# Nanobody changes at a histidine-rich surface of a Microvirga antitoxin domain

The nanobody covered a patch of short helices, adjoining loops and the C-terminal tail on the Antitoxin Xre/MbcA/ParS-like toxin-binding domain-containing protein from Microvirga. This surface mixed histidines with small nonpolar residues and a few charges. Every structure and outcome here was computed, and none was tested experimentally.

Target sequence (possibly one domain of the protein): MQQTFRDDIASELTFPRHRPSRSFTHPHQVLGHALLSRGEKRALLAEWASDTCSVEGRPGWRQIPGSGAVVVIDDILDALRALDTSHS

Starting nanobody: QVKLQESGGGLVQPGGSLRLSCASSVPVSSLNYMGWYRQAPGKQRELVAGILSSGNTWYADSVKGRFTISRDDAKNTVFLQMNSLTTEDTAVYYCNAYLIRGDRSEQYWGQGTQVTVSS

This is the structural model for those sequences.
């Protein structure tokens, strides 16, 4: 019942620490992923948006590691904004 | 405590259409993300369509061109229009919403609605 820290028993004992990126072909799949924490989702999307995932000669595009799917950077940024918009 | 209620499932012949609805107890415009998932017997639950708070949509390759996700803010409802159905679309369809409040994130699931495509 205690959910105050990142090293929750559920995350340590029940689920893998890292998910293989080959299963993702689009940022929407990251947002809806049941086993990734908010911080893990943010870190993954930020990596995809970085120059590390750039497509040569196509600066507005990114290639997702593992799957090789190519997406426009705006889709990644939209997902990051959705992930970081707080409601109350 | 967002409550999600799916409806619109049923039995349909191949090539037919169904429209699923997901009614939300809170304004759908206040949710960060809503998605439709499906789970066929013996398979993992998979995301088939999603819509961001910005209105940006995404579809899995298996349904692209046949399914359409849409949002009606006045009705607090997200829809999944499913056309040209095949037996491979048979599954329980779940609505999912993702909400961020402060530093916490929450996911909500509906109870699911059965879609059966069979002659």
């Amino acid at each position: 019942m205690q959910q105050t820290f990142r090293d929750d028993i559920a995350s340590e004992l029940t689920f893998p620490r890292h998910r293989p990126s080959r299963s993702f072909t689009h940022p929407h799949q990251v947002l809806g992923h049941a086993l990734l924490s908010r911080g893990e989702k943010r870190a993954l999307l930020a990596e995809w948006a970085s120059d590390t995932c750039s497509v040569e000669g196509r600066p507005g595009w990114r290639q997702i590691p593992g799957s090789g799917a190519v997406v426009v950077i705006d889709d990644i940024l939209d997902a990051l904004r959705a992930l970081d918009t707080s409601h109350s | 405590q967002v409550k999600l209620q799916e409806s619109g499932g049923g039995l349909v012949q191949p090539g037919g259409s169904l429209r699923l609805s997901c009614a939300s107890s809170v304004p759908v415009s206040s949710l960060n993300y809503m998605g439709w998932y499906r789970q066929a017997p013996g398979k993992q639950r998979e995301l088939v369509a999603g819509i961001l708070s910005s209105g940006n949509t995404w579809y899995a390759d298996s349904v692209k061109g046949r399914f359409t996700i849409s949002r009606d803010d006045a009705k607090n409802t997200v829809f999944l229009q499913m056309n040209s159905l095949t037996t491979e679309d048979t599954a329980v369809y779940y609505c999912n919403a993702y909400l961020i409040r402060g530093d916490r994130s929450e996911q909500y699931w509906g109870q699911g609605t059965q879609v059966t495509v069979s002659s």

Numbering ran sequentially along each chain, with no antibody scheme. Every change was in the binder, and each candidate was compared with the working design, the best one so far.

## 1. L52N

L52N in CDR2 was expected to reduce affinity sharply. The binder's Leu52 had rested against the target's His28 and Asp78, and with asparagine no reliable binding mode emerged. A shorter, polar side chain probably covered that surface poorly. The starting design was kept.

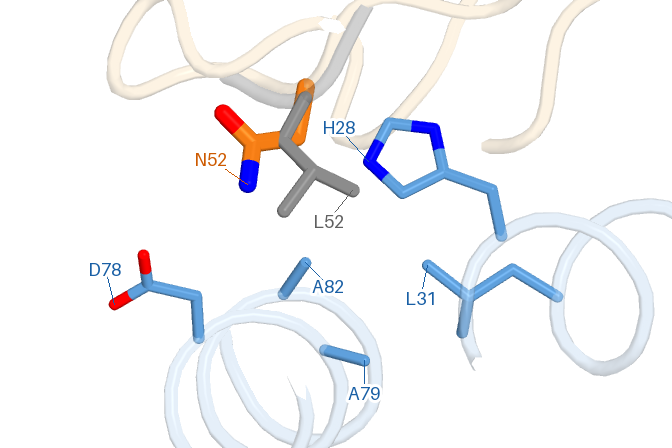
L52N laid onto the earlier pose near the target's His28 and Asp78, with the old side chain gray, the new one orange and target residues blue. The close-ups each come from a single predicted structure, whose polar contacts are dashed; the text follows the consensus of the predictions, so the two can differ.

## 2. Y33F/Y98F

Y33F/Y98F, removing hydroxyls in CDR1 and CDR3, was expected to enhance affinity, and became the working design. The binder's Phe33 kept the tyrosine's contacts with the target's His28 and Leu31 and added Gly32. Its Phe98 stayed on the target's Leu83 and also reached Lys41. The hydrogen bond from the binder's Gln107 moved from the backbone of target His33 to that of Leu31.

Purely nonpolar rings may have suited these surfaces better, though this candidate could not separate the two changes.

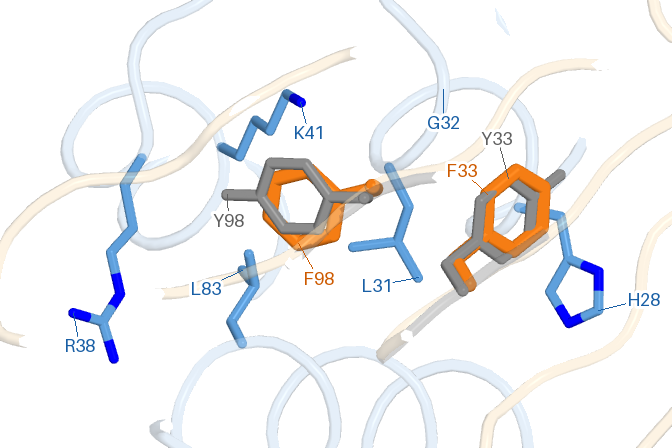
Y33F/Y98F with the target's His28, Leu31, Gly32, Lys41 and Leu83.

## 3. L99R

With L99R in CDR3, affinity was expected to stay about the same. The binder's Leu99 had touched the target's His87, whereas arginine found no lasting partner. The binder's Ser30 also lost its hydrogen bond to His87, and its Gln107 let go of target Leu31 and Gly32. These contacts seemed dispensable here, but leucine stayed.

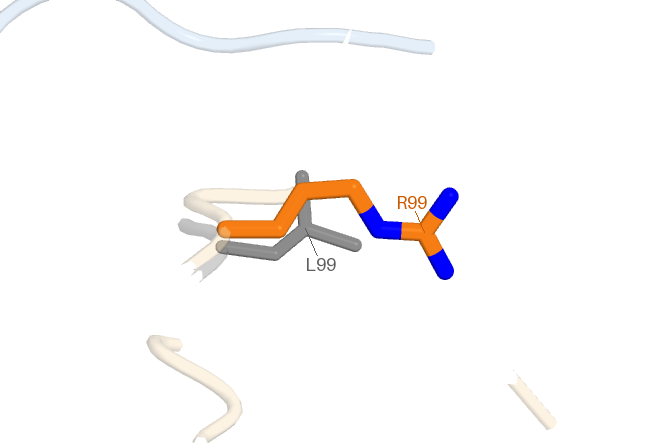
L99R, with the old binder laid onto the new pose and no target residue near enough to draw.

## 4. L52F/F98Y

A large drop in affinity was expected for L52F/F98Y, which was discarded. The complex could not be modelled with confidence, leaving no counterpart to the binder's Leu52 on target His28 and Asp78, or its Phe98 on target Lys41 and Leu83. Because the starting design had accommodated Tyr98, the bulky ring at 52 was the likelier culprit.

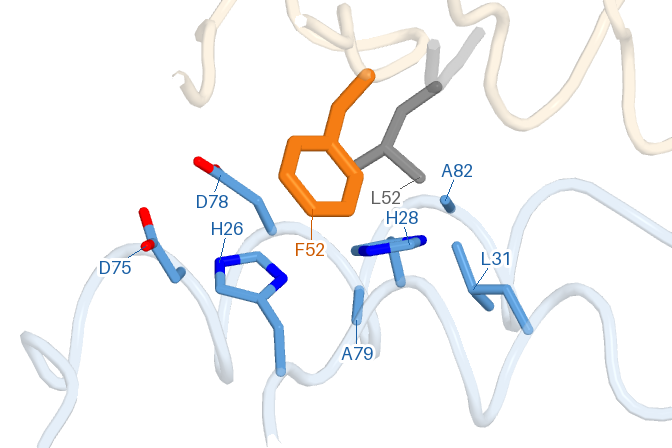
L52F among the target's His28, Leu31, Asp75 and Asp78.

## 5. S30T/G50R

S30T/G50R, in CDR1 and CDR2, was expected to reduce affinity greatly and was set aside. The binder's Ser30 had lain against the target's His87, hydrogen bonding through its backbone, while its Gly50 only grazed target His28. No trustworthy pose remained. Arginine may not have fitted where glycine had been, although threonine could have contributed.

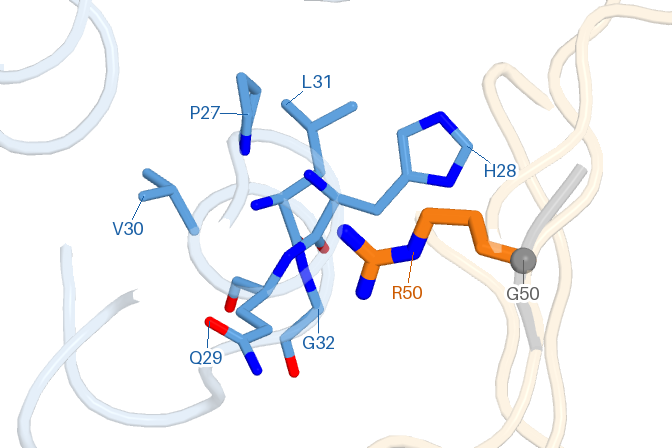
G50R laid onto the earlier pose beside the target's His28, Gln29 and Gly32.

## 6. N32K/N96A

Affinity was expected to fall with N32K/N96A, in CDR1 and CDR3, so neither change was kept. The binder's Asn32 had hydrogen bonded to the backbone of target Ala82 and Thr85, but lysine bonded only to Thr85. Ala96 gave up the asparagine's faint contact with target Gly32.

The target's His87 also lost its contact with binder Leu99 and its backbone hydrogen bonds with binder Ser30 and Ile100. The short amide at 32 may have helped position the target's tail, but it was not tested alone.

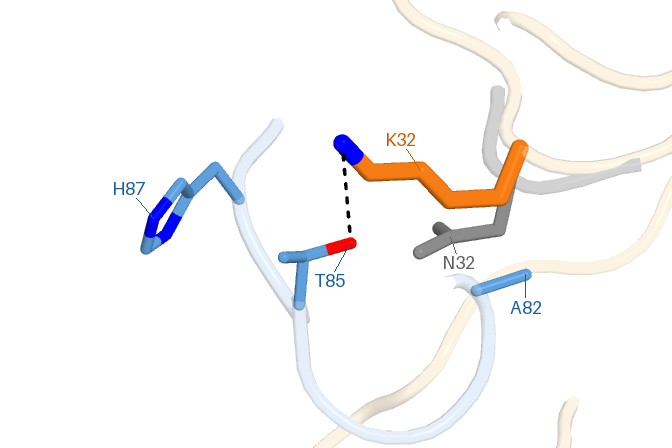
N32K with the target's Ala82, Thr85 and His87.

## 7. L52Q/L99H

L52Q/L99H was expected to cut affinity severely and was dropped. The binder's leucines had covered target His28 and Asp78 from position 52 and His87 from position 99, and their replacement left no dependable pose. Since 99 had tolerated arginine and 52 had not tolerated asparagine, suspicion fell mainly on Gln52.

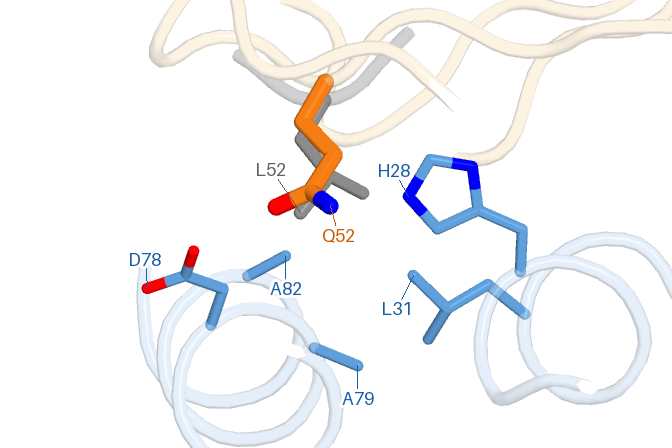
L52Q laid onto the earlier pose near the target's His28, Leu31 and Asp78.

## 8. S53E

The CDR2 change S53E was expected to enhance affinity and joined the working design. The binder's Ser53 had no steady partner, while glutamate hydrogen bonded to the target's His87. Nearby, the binder's Asn56 regained a hydrogen bond to target His28. The longer side chain presumably bridged a gap that serine could not, offering the imidazole a good acceptor.

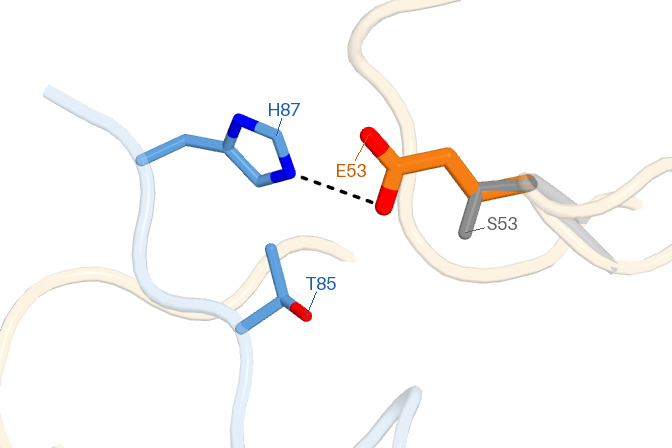
S53E by the target's Thr85 and His87, with the old binder laid onto the new pose.

## 9. I100M

For I100M in CDR3, the expectation was reduced affinity, and isoleucine was retained. The binder's Ile100 had nestled against the target's Arg38, Leu83 and Ser86. Methionine kept Arg38, Leu83 and the backbone hydrogen bond with His87, but lost Ser86. The binder's Phe98 and Gln107 also left target Lys41, and its Asn56 no longer bonded to target His28. A branched, less flexible side chain probably seated the loop better.

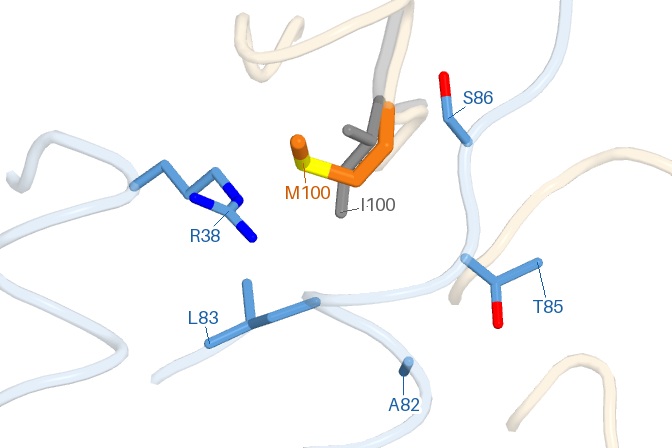
I100M with the target's Arg38, Leu83 and Ser86.

## 10. F98H/D103T

The CDR3 pair F98H/D103T was expected to reduce affinity substantially and went no further. In a shifted pose, the binder's His98 abandoned target Lys41 and Leu83, instead touching Gly32 and hydrogen bonding to the Leu31 backbone. Hydrogen bonds from binder Asn56 to target His28 and from binder Gln107 to target Lys41 disappeared.

Binder position 103 only brushed target Arg38 before and after, so the smaller, more polar ring at 98 was the more plausible cause.

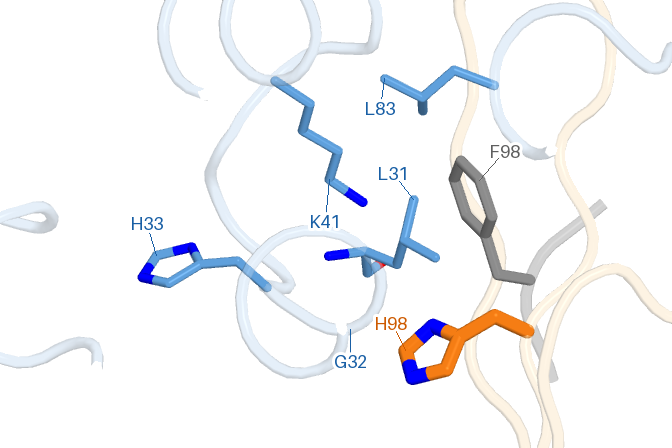
F98H with the target's Leu31, Gly32, Lys41 and Leu83.

## 11. F33P/F98I

Much lower affinity was expected from F33P/F98I, and the phenylalanines stayed. The nanobody adopted a different pose. Its Pro33 touched target His28 but not Leu31 or Gly32, and its Ile98 lay on target His26, having left Lys41 and Leu83. Losing both rings probably removed surfaces that oriented the binder, and proline may also have distorted CDR1.

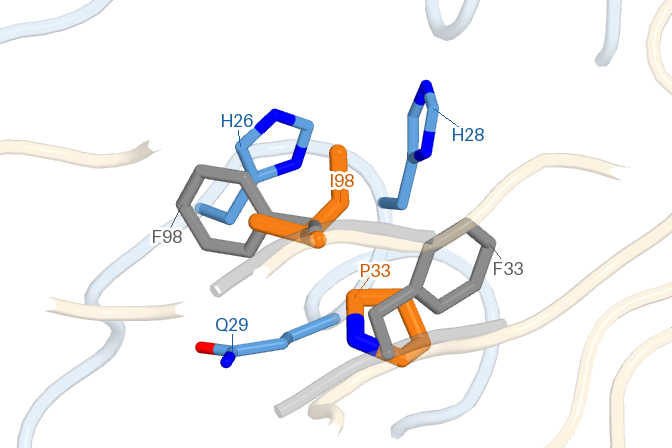
F33P/F98I near the target's His26, His28 and Gln29, with the old binder laid onto the new pose.

## 12. D103E

D103E in CDR3 was expected to leave affinity essentially unchanged and was not adopted. The binder's Asp103 had been marginally in contact with the target's Arg38, and glutamate made no persistent contact. Lengthening the acid produced no salt bridge, suggesting that this position was peripheral.

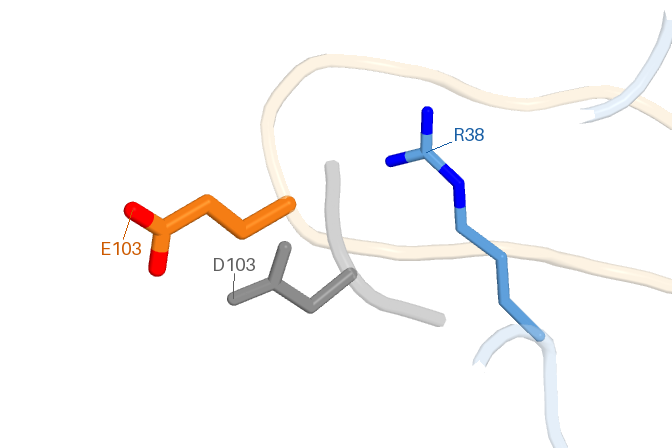
D103E beside the target's Arg38.

## 13. F33W/L52N

F33W/L52N was expected to reduce affinity drastically and was not carried forward. The binder's Phe33 and Leu52 had shared the target's His28, but the candidate gave no credible complex. L52N alone had done the same earlier, so little could be learned about tryptophan at 33.

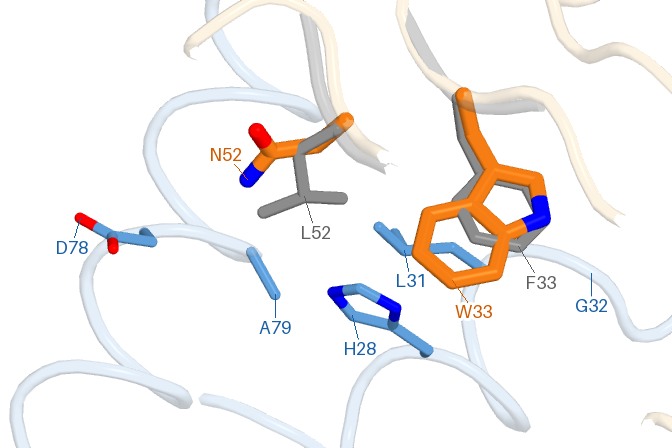
F33W/L52N laid onto the earlier pose around the target's His28, Leu31, Gly32 and Asp78.

## 14. F33T/N56K

With F33T/N56K, in CDR1 and CDR2, a steep loss of affinity was expected, and the working design stood. The binder's Thr33 hydrogen bonded to target His28 in place of the ring's broad packing. Its Lys56 formed a salt bridge with target Asp78, replacing the asparagine's hydrogen bonds to His28 and Asp78.

The pose shifted as well. Binder Phe98 moved from target Lys41 and Leu83 to Leu31 and Gly32, binder Ile100 lost target Arg38, and binder Arg101 bonded to the target's Ser88 backbone. The new polar contacts apparently could not compensate for the disrupted packing.

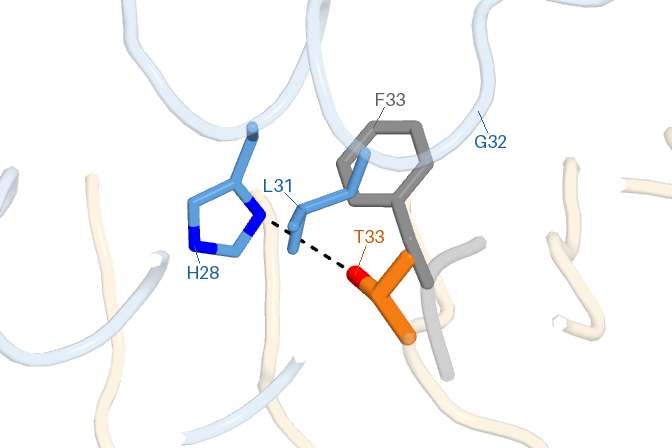
F33T with the target's His28, Leu31 and Gly32.

## 15. N96L/Q107N

N96L/Q107N, at the base of CDR3, was expected to enhance affinity and gave a new working design. The binder's Leu96 only skimmed target Gly32, as asparagine had. Its Gln107 had touched target Gly32 and hydrogen bonded to Lys41, whereas the shorter Asn107 bonded to the Gly32 backbone. A backbone partner may have been steadier than a flexible lysine, or leucine may have supported the loop, but neither change was isolated.

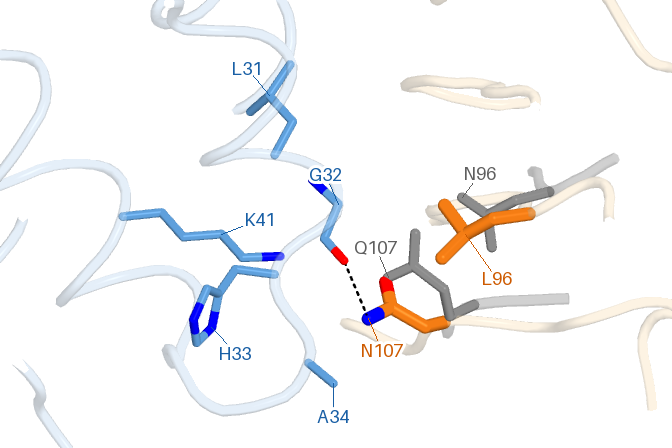
N96L/Q107N with the target's Leu31, Gly32, His33 and Lys41.

## 16. F33Y

Restoring tyrosine through F33Y was expected to reduce affinity, so phenylalanine remained. The binder's Tyr33 kept the packing on target His28, Leu31 and Gly32 and added hydrogen bonds to His28, including its backbone. Binder Tyr37 gained packing and a hydrogen bond at target Gly32, and binder Leu52 reached target Leu31.

These gains did not explain the outcome, though burying a hydroxyl may have carried a cost. The result suggested that Y33F had contributed to the second candidate's improvement.

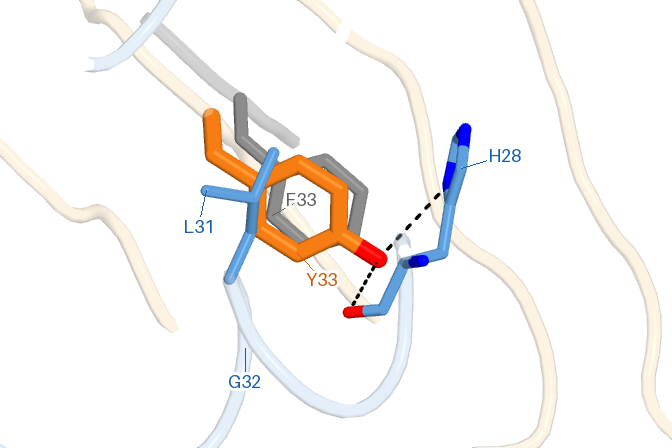
F33Y with the target's His28, Leu31 and Gly32.

## 17. R101S

No real difference in affinity was expected for R101S in CDR3, and it was not kept. The binder's Arg101 had hovered by target Ser86, His87 and Ser88. Serine hydrogen bonded to the backbone of His87, as did the backbone of binder Gly102. Extra bonds at this edge may simply have replaced bonds to water.

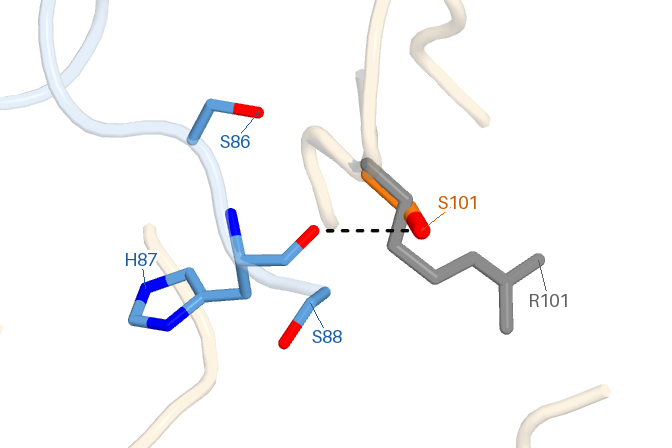
R101S with the target's Ser86, His87 and Ser88.

## What this target wanted from a binder

The best design was candidate 15, carrying Y33F/S53E/N96L/Y98F/Q107N. Its interface was modelled confidently, and its affinity was expected to be far higher than that of the starting design.

Final nanobody: QVKLQESGGGLVQPGGSLRLSCASSVPVSSLNFMGWYRQAPGKQRELVAGILESGNTWYADSVKGRFTISRDDAKNTVFLQMNSLTTEDTAVYYCLAFLIRGDRSENYWGQGTQVTVSS

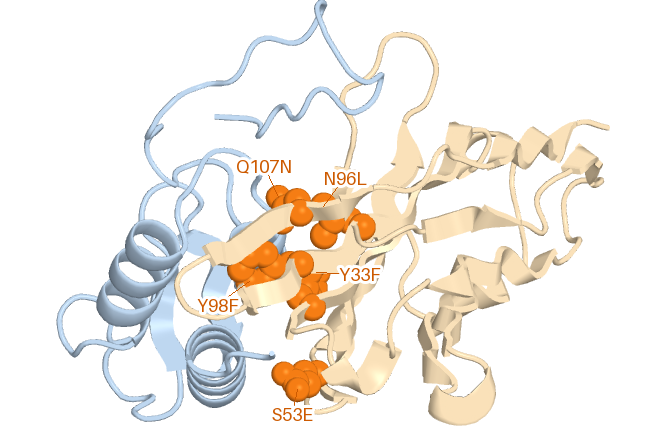
The final complex, with the target pale blue, the binder pale orange and side chains differing from the start as orange spheres.

The predictions favored nonpolar side chains of the right shape around the target's His28: phenylalanine at binder position 33 and leucine at 52, alongside the untested Leu47 and Trp58. On the target's Leu83, they favored the binder's Phe98 and branched Ile100.

Around that packing, they favored well-placed polar groups. The binder's Glu53 reached target His87, its Asn56 met target Asp78, and its Asn32 and Asn107 held the target's backbone, though only Glu53 was tested alone. Binder positions 99, 101 and 103 tolerated the single changes tried, without predicted gain.

The predictions argued against tyrosine at binder position 33, methionine at 100 and asparagine at 52. From paired changes, they also cautioned against other replacements at 52, losing the phenyl ring at 33 or 98, and long basic residues at 32, 50 or 56. New hydrogen bonds or a salt bridge did not by themselves mean higher predicted affinity, especially when packing was lost.